# Mutational analysis of a nanobody against a PepSY domain-containing protein

The target was a PepSY domain-containing protein from a mine drainage metagenome.

Target sequence: MRIRHIVIAISLVTLSTPLLARTFNCTNLDKAHWLPAGEMQNKLVQQGYQVISLNPDNTCYKAVLKTRNGQKFEGIYDPVEGHPLRRQSM

Starting nanobody, numbered sequentially along the chain: QVQLVESGGGLVQPGGSLRLSCAASGSTFRYVYMGWYRQAPGKQRELVAHIYSSGTTLYADSVKGRFTISRDNAKNTVYLQMNSLKPEDTAVYYCNELGVYETPSGSGDIEAYDSWGQGTQVTVSS

Every structure and effect reported here was computed rather than measured.

## 1. L58I/A112F

In the starting nanobody, the initial reference, L58 of CDR2 lay against the target's L29. A112 of CDR3 contacted the target's F24 and L85, sharing a backbone hydrogen bond with the latter. The L58I/A112F variant was predicted to be a far stronger binder and became the reference.

F112 kept the alanine's contacts and reached the target's R86, whereas I58 only grazed L29, H33 and V80. The pose shifted: the binder's Y33 and L98 engaged the target's C26, H50 met L29, and Y37 lost a hydrogen bond to N28. The larger ring plausibly covered more nonpolar surface, although neither mutation was tested alone.

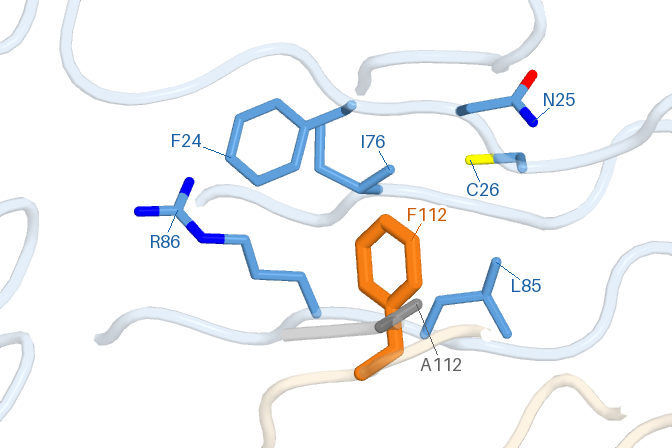
A112F near the target's F24, L85 and R86, with the old binder laid onto the new pose (old side chain gray, new orange, target blue). In every panel, a dashed line is a polar contact in that particular model; a bond that most other predictions lack is treated as absent in the text.

## 2. D109E/I110E

In CDR3, D109 touched the target's R87 and Q88 and hydrogen-bonded to S89. I110 lay along P84 to R87, pairing with the R87 backbone. With D109E/I110E installed, the nanobody was predicted to be a far inferior binder.

No reliable pose emerged. Although nearby arginines might seem to invite glutamate, this stretch of target probably needed isoleucine's nonpolar bulk, aspartate's shorter reach, or both.

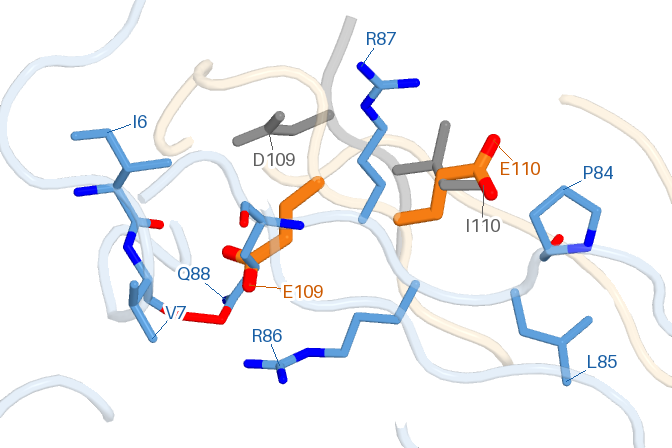
D109E/I110E laid onto the earlier pose, near target residues P84 to Q88.

## 3. S53I/N96H/D114S

S53 of CDR2 grazed the target's H83. In CDR3, N96 grazed the target's N28 and D114 had no lasting contact. The modelled grip of the S53I/N96H/D114S variant tightened, and it became the reference.

I53 and H96 remained just as peripheral, and S114 stayed clear of the target, so the contacts did not explain the gain.

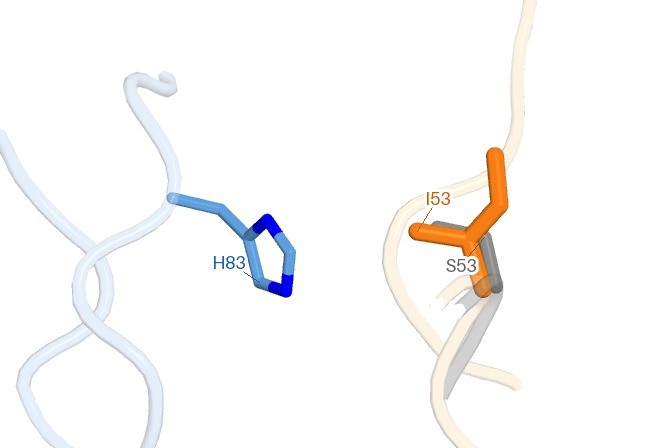
S53I beside the target's H83.

## 4. Y33R/Y101F/F112A

Y33 of CDR1 hydrogen-bonded to the target's C26 backbone, Y101 of CDR3 had no steady partner, and F112 now covered the target's F24, N25, L85 and R86. In the predictions, Y33R/Y101F/F112A underperformed the reference.

R33 kept the hydrogen bond and added a salt bridge to the target's D78, while F101 remained unengaged. A112 lost N25 and R86; elsewhere, the binder's L98 reached F24 and Y37 lost its packing against N28. The salt bridge apparently could not offset the removal of aromatic bulk.

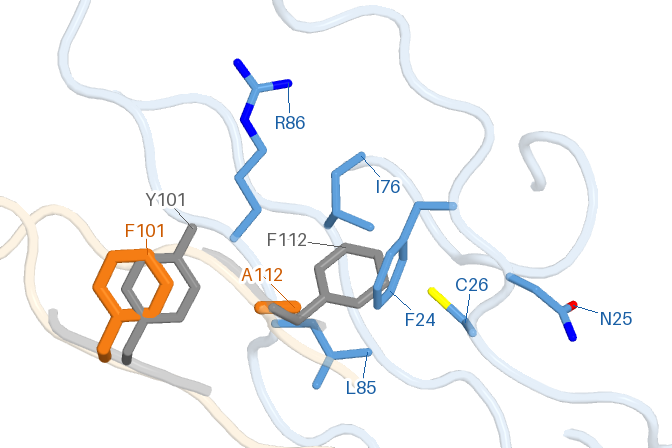
F112A/Y101F, with the target's F24, N25, L85 and R86.

## 5. Y33N/V100E/G108L

Y33 bonded to the target's C26 backbone, while in CDR3 V100 rested against the target's L85 and G108 skimmed R87. The predicted affinity conferred by Y33N/V100E/G108L trailed far behind that of the reference.

The complex could not be modelled with confidence. A charge beside the nonpolar L85, a shorter side chain at 33 or the loss of glycine's flexibility could each have contributed.

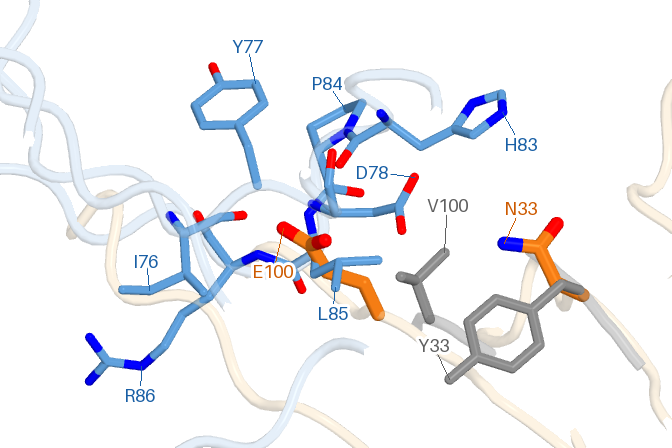
V100E/Y33N laid onto the earlier pose, near the target's D78, H83 and L85.

## 6. I110E/F112A

I110 and F112 both lay against the target strand bearing L85 and R86. The I110E/F112A variant, built from the reference, was predicted to be a far weaker binder.

Both positions kept their backbone hydrogen bonds, but E110 lost the isoleucine's packing and A112 lost N25 and R86. The binder's H50 left L29 and E111 no longer lay against R86, although L98 gained F24. Backbone pairing thus seemed insufficient without nonpolar side chains to support it.

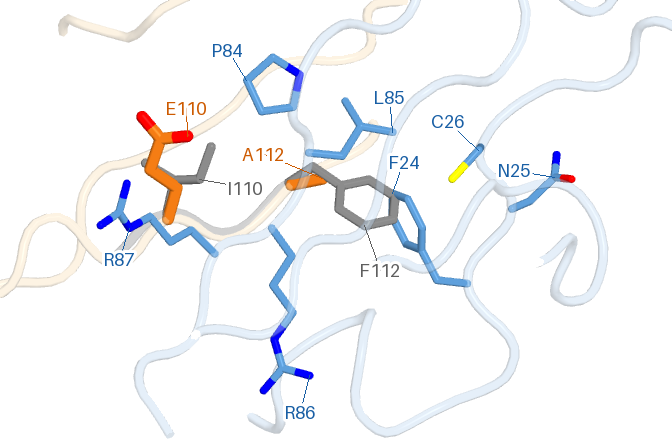
I110E/F112A, with the target's F24 and P84 to R87.

## 7. Y52D/G108E

Y52 of CDR2 lay against the target's V80 and E81, and G108 lightly touched R87. With Y52D/G108E installed, the nanobody was expected to bind much less well.

Its placement was uncertain. Aspartate would remove the ring covering V80 and bring negative charge near E81, a plausible penalty, though G108E may also have mattered.

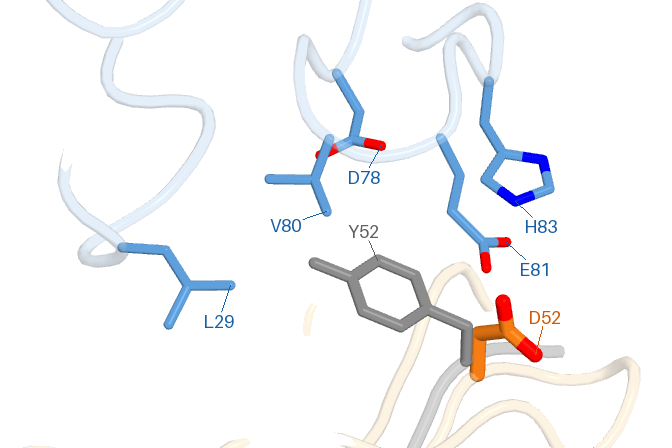
Y52D laid onto the earlier pose, near the target's D78, V80 and E81.

## 8. L98Q/I110K/E111A

In CDR3, L98 contacted the target's C26 and L85, I110 lined P84 to R87, and E111 formed salt bridges with R22 and R86. The computed grip of the L98Q/I110K/E111A variant loosened greatly.

No dependable pose was found. The mutations removed nonpolar surface and an acid while placing lysine beside target arginines, so poorer packing and charge repulsion were both possible causes.

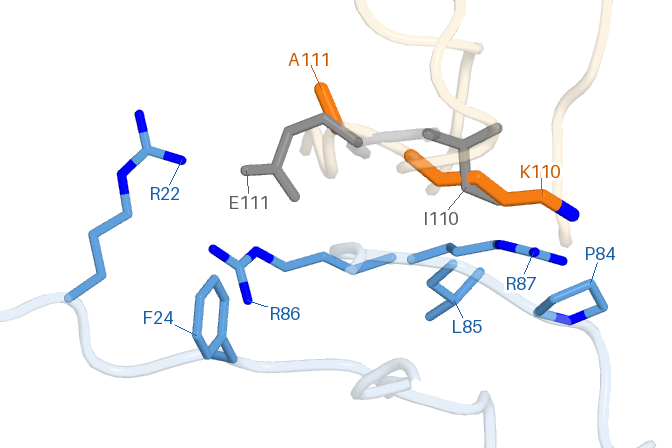
I110K/E111A laid onto the earlier pose, near the target's R22, R86 and R87.

## 9. Y52Q/S107E/E111I

Y52 covered the target's V80 and E81, S107 of CDR3 brushed S89, and E111 paired with R22 and R86. Y52Q/S107E/E111I was predicted to underperform the reference by a wide margin.

The binding mode was unresolved. Glutamine lacks tyrosine's flat packing surface and isoleucine cannot form salt bridges, but their effects could not be separated from that of S107E.

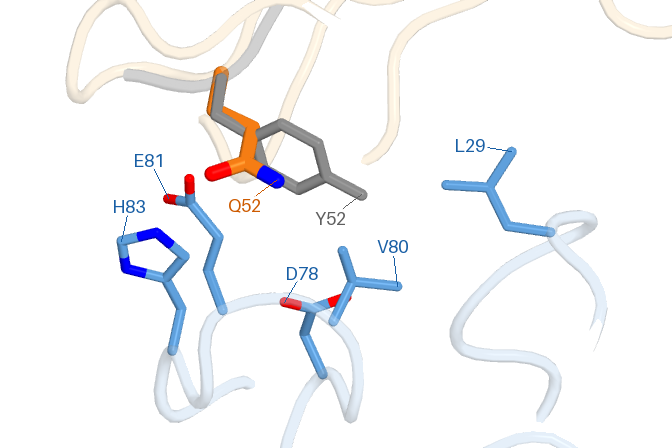
Y52Q laid onto the earlier pose, near the target's V80, E81 and H83.

## 10. Y33R/H96N

Y33 hydrogen-bonded to the target's C26 backbone, and H96 lay at the edge of N28. The computed affinity conferred by Y33R/H96N trailed that of the reference.

R33 again kept the bond and bridged to the target's D78, while N96 had no stable contact. The binder's Y52 gained H83, but F112 lost R86. As in step 4, the added salt bridge brought no net benefit, perhaps because tyrosine fitted better, although reverting position 96 could also explain the decline.

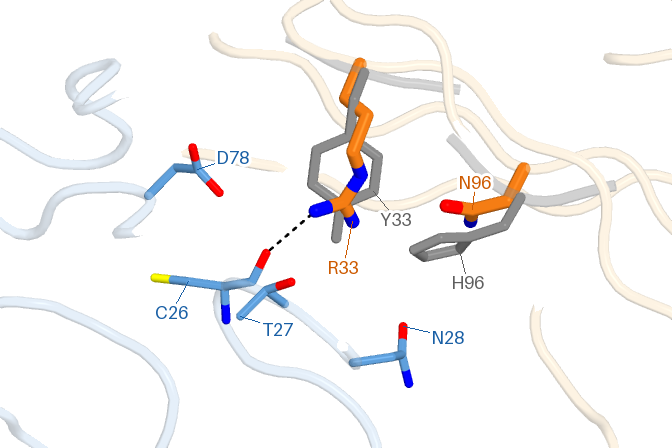
Y33R/H96N, with the target's C26, N28 and D78.

## 11. Y33F/L98K

Y33 and L98 both contacted the target's C26, and L98 also met L85. Built from the reference, the Y33F/L98K variant was predicted to be much the weaker binder.

Lacking a hydroxyl, F33 lost the hydrogen bond and only brushed C26 and D78. K98 kept the leucine's contacts and bonded to the target's N25 backbone, but the binder's E111 lost its salt bridge to R22. The missing hydroxyl and a charge in nonpolar surroundings were both likely costs.

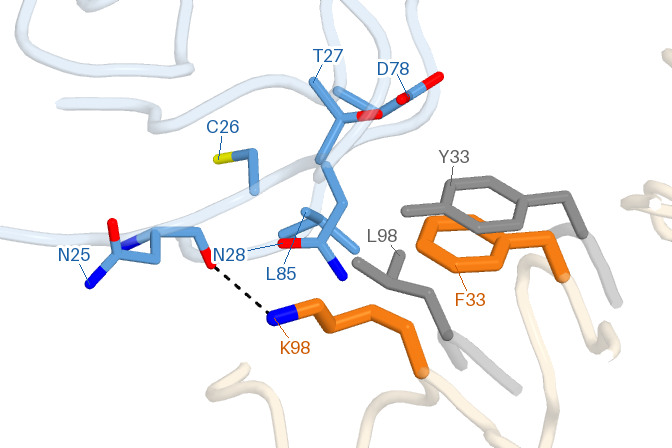
Y33F/L98K, with the target's N25, C26, D78 and L85.

## 12. Y33F/S54T/F112I

Y33 and the CDR2 residue S54 hydrogen-bonded to the target's C26 and E81, respectively, while F112 spanned F24, N25, L85 and R86. With Y33F/S54T/F112I installed, predicted binding was far inferior.

The modelled pose was unreliable. Threonine retains a hydroxyl, so suspicion fell more on the hydroxyl lost at 33 and the ring lost at 112, without excluding crowding at 54.

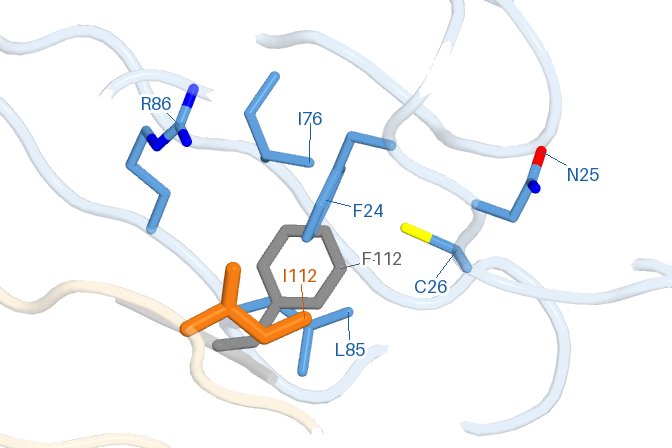
F112I, with the target's F24, N25, L85 and R86.

## 13. V32L/F112I

V32 of CDR1 rested against the target's H83 and L85, and F112 also touched L85. The predicted grip of the V32L/F112I variant loosened sharply.

No trustworthy pose resulted, although both replacements were nonpolar. Shape probably mattered here: leucine is longer than valine, and branched isoleucine cannot reproduce a flat ring.

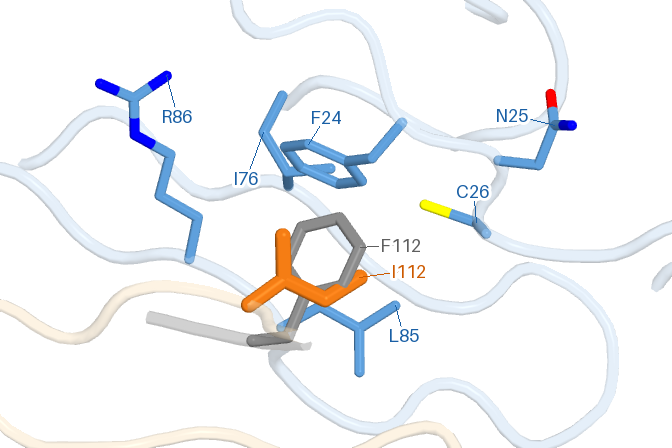
F112I near the target's F24, C26, I76 and L85.

## 14. Y52H/I110G/F112N

Y52 contacted the target's V80 and E81, while I110 and F112 shared the L85 strand. In the predictions, Y52H/I110G/F112N fell far below the reference.

The nanobody could not be placed with confidence. Each replacement was smaller and less hydrophobic, which probably removed packing at several sites at once.

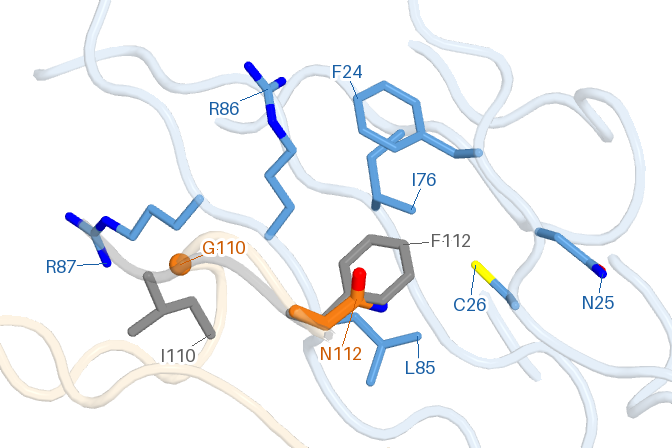
I110G/F112N laid onto the earlier pose, near the target's F24, L85, R86 and R87.

## 15. H96Y/L98I/F112Y

H96 skimmed the target's N28, L98 met C26 and L85, and F112 covered F24, N25, L85 and R86. The predicted affinity conferred by H96Y/L98I/F112Y trailed the reference's by a large margin.

Y96 made no lasting contact, and I98 only grazed L85. Y112 retained F24, L85 and the backbone bond but lost N25 and R86, and the binder's E111 parted from R22. Even altered branching or an added hydroxyl may have disturbed this close fit.

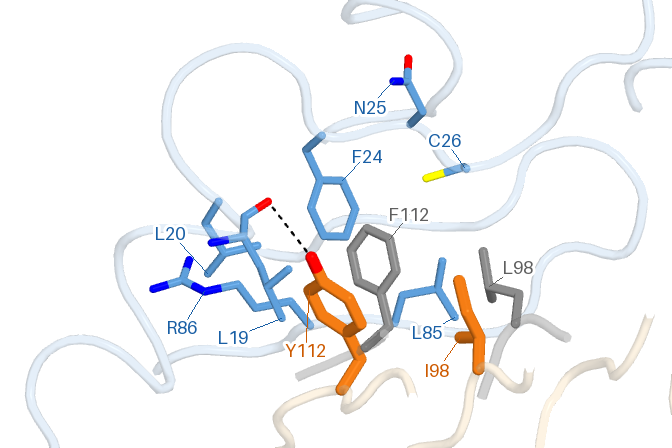
L98I/F112Y, with the target's F24, N25, C26, L85 and R86.

## 16. I53F/D109S

I53 lightly touched the target's H83, while D109 contacted R87 and Q88 and hydrogen-bonded to S89. The I53F/D109S variant, built from the reference, was predicted to bind far more weakly.

Its pose was uncertain. Serine might have fallen short of S89 and lacked the charge to complement R87, or phenylalanine might have crowded H83.

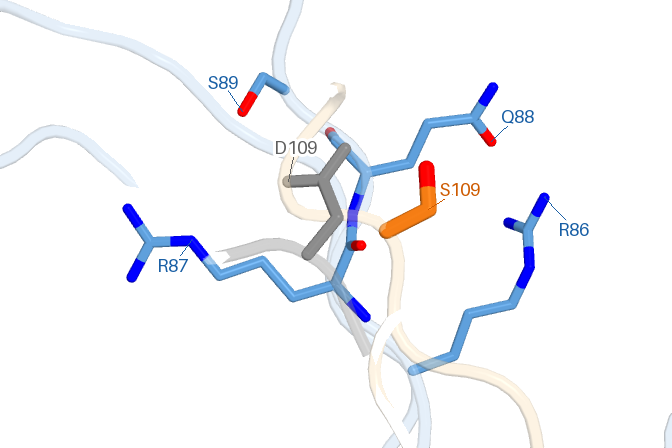
D109S laid onto the earlier pose, near target residues R86 to S89.

## The resulting design and the target's preferences

The best design was the reference established in step 3, carrying S53I/L58I/N96H/A112F/D114S. It had a confidently modelled interface and was predicted to bind far better than the starting nanobody.

Final sequence: QVQLVESGGGLVQPGGSLRLSCAASGSTFRYVYMGWYRQAPGKQRELVAHIYISGTTIYADSVKGRFTISRDNAKNTVYLQMNSLKPEDTAVYYCHELGVYETPSGSGDIEFYSSWGQGTQVTVSS

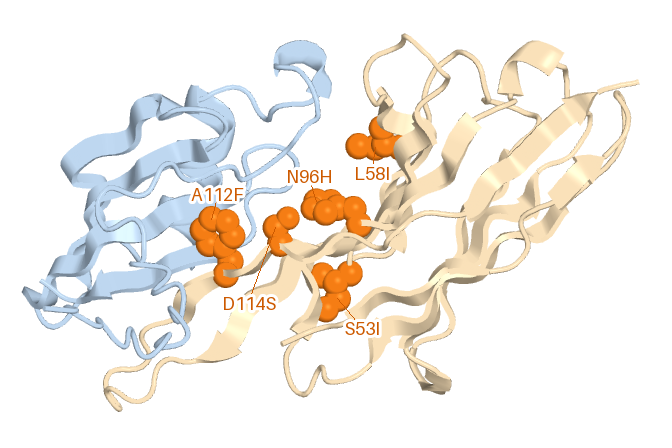
The whole final complex, with the target pale blue, the binder pale orange and the side chains that differ from the start as orange spheres.

Because mutations were always combined, the preferences at individual positions remain inferences. The predictions favored a CDR3 paired with the target's L85 to S89 strand, with isoleucine at 110 and phenylalanine at 112 adding packing to their backbone bonds. The binder's V32, L98 and V100 completed the nonpolar cover of the target's L85. Acids suited the flanks, with D109 at the target's S89 and E111 at R22 and R86.

Elsewhere, the predictions favored tyrosine at 33 for the target's C26 backbone, tyrosine at 52 over V80 and E81, and small hydroxyl side chains at 54 and 56 for E81. The binder's Y37, L47 and H50, never varied, engaged the target's N28 and L29. The predictions disfavored variants that put charge at binder positions 98, 100 or 110, replaced the ring at 52 or 112, or removed an acid from 109 or 111, and even conservative changes to the nonpolar cluster fared poorly.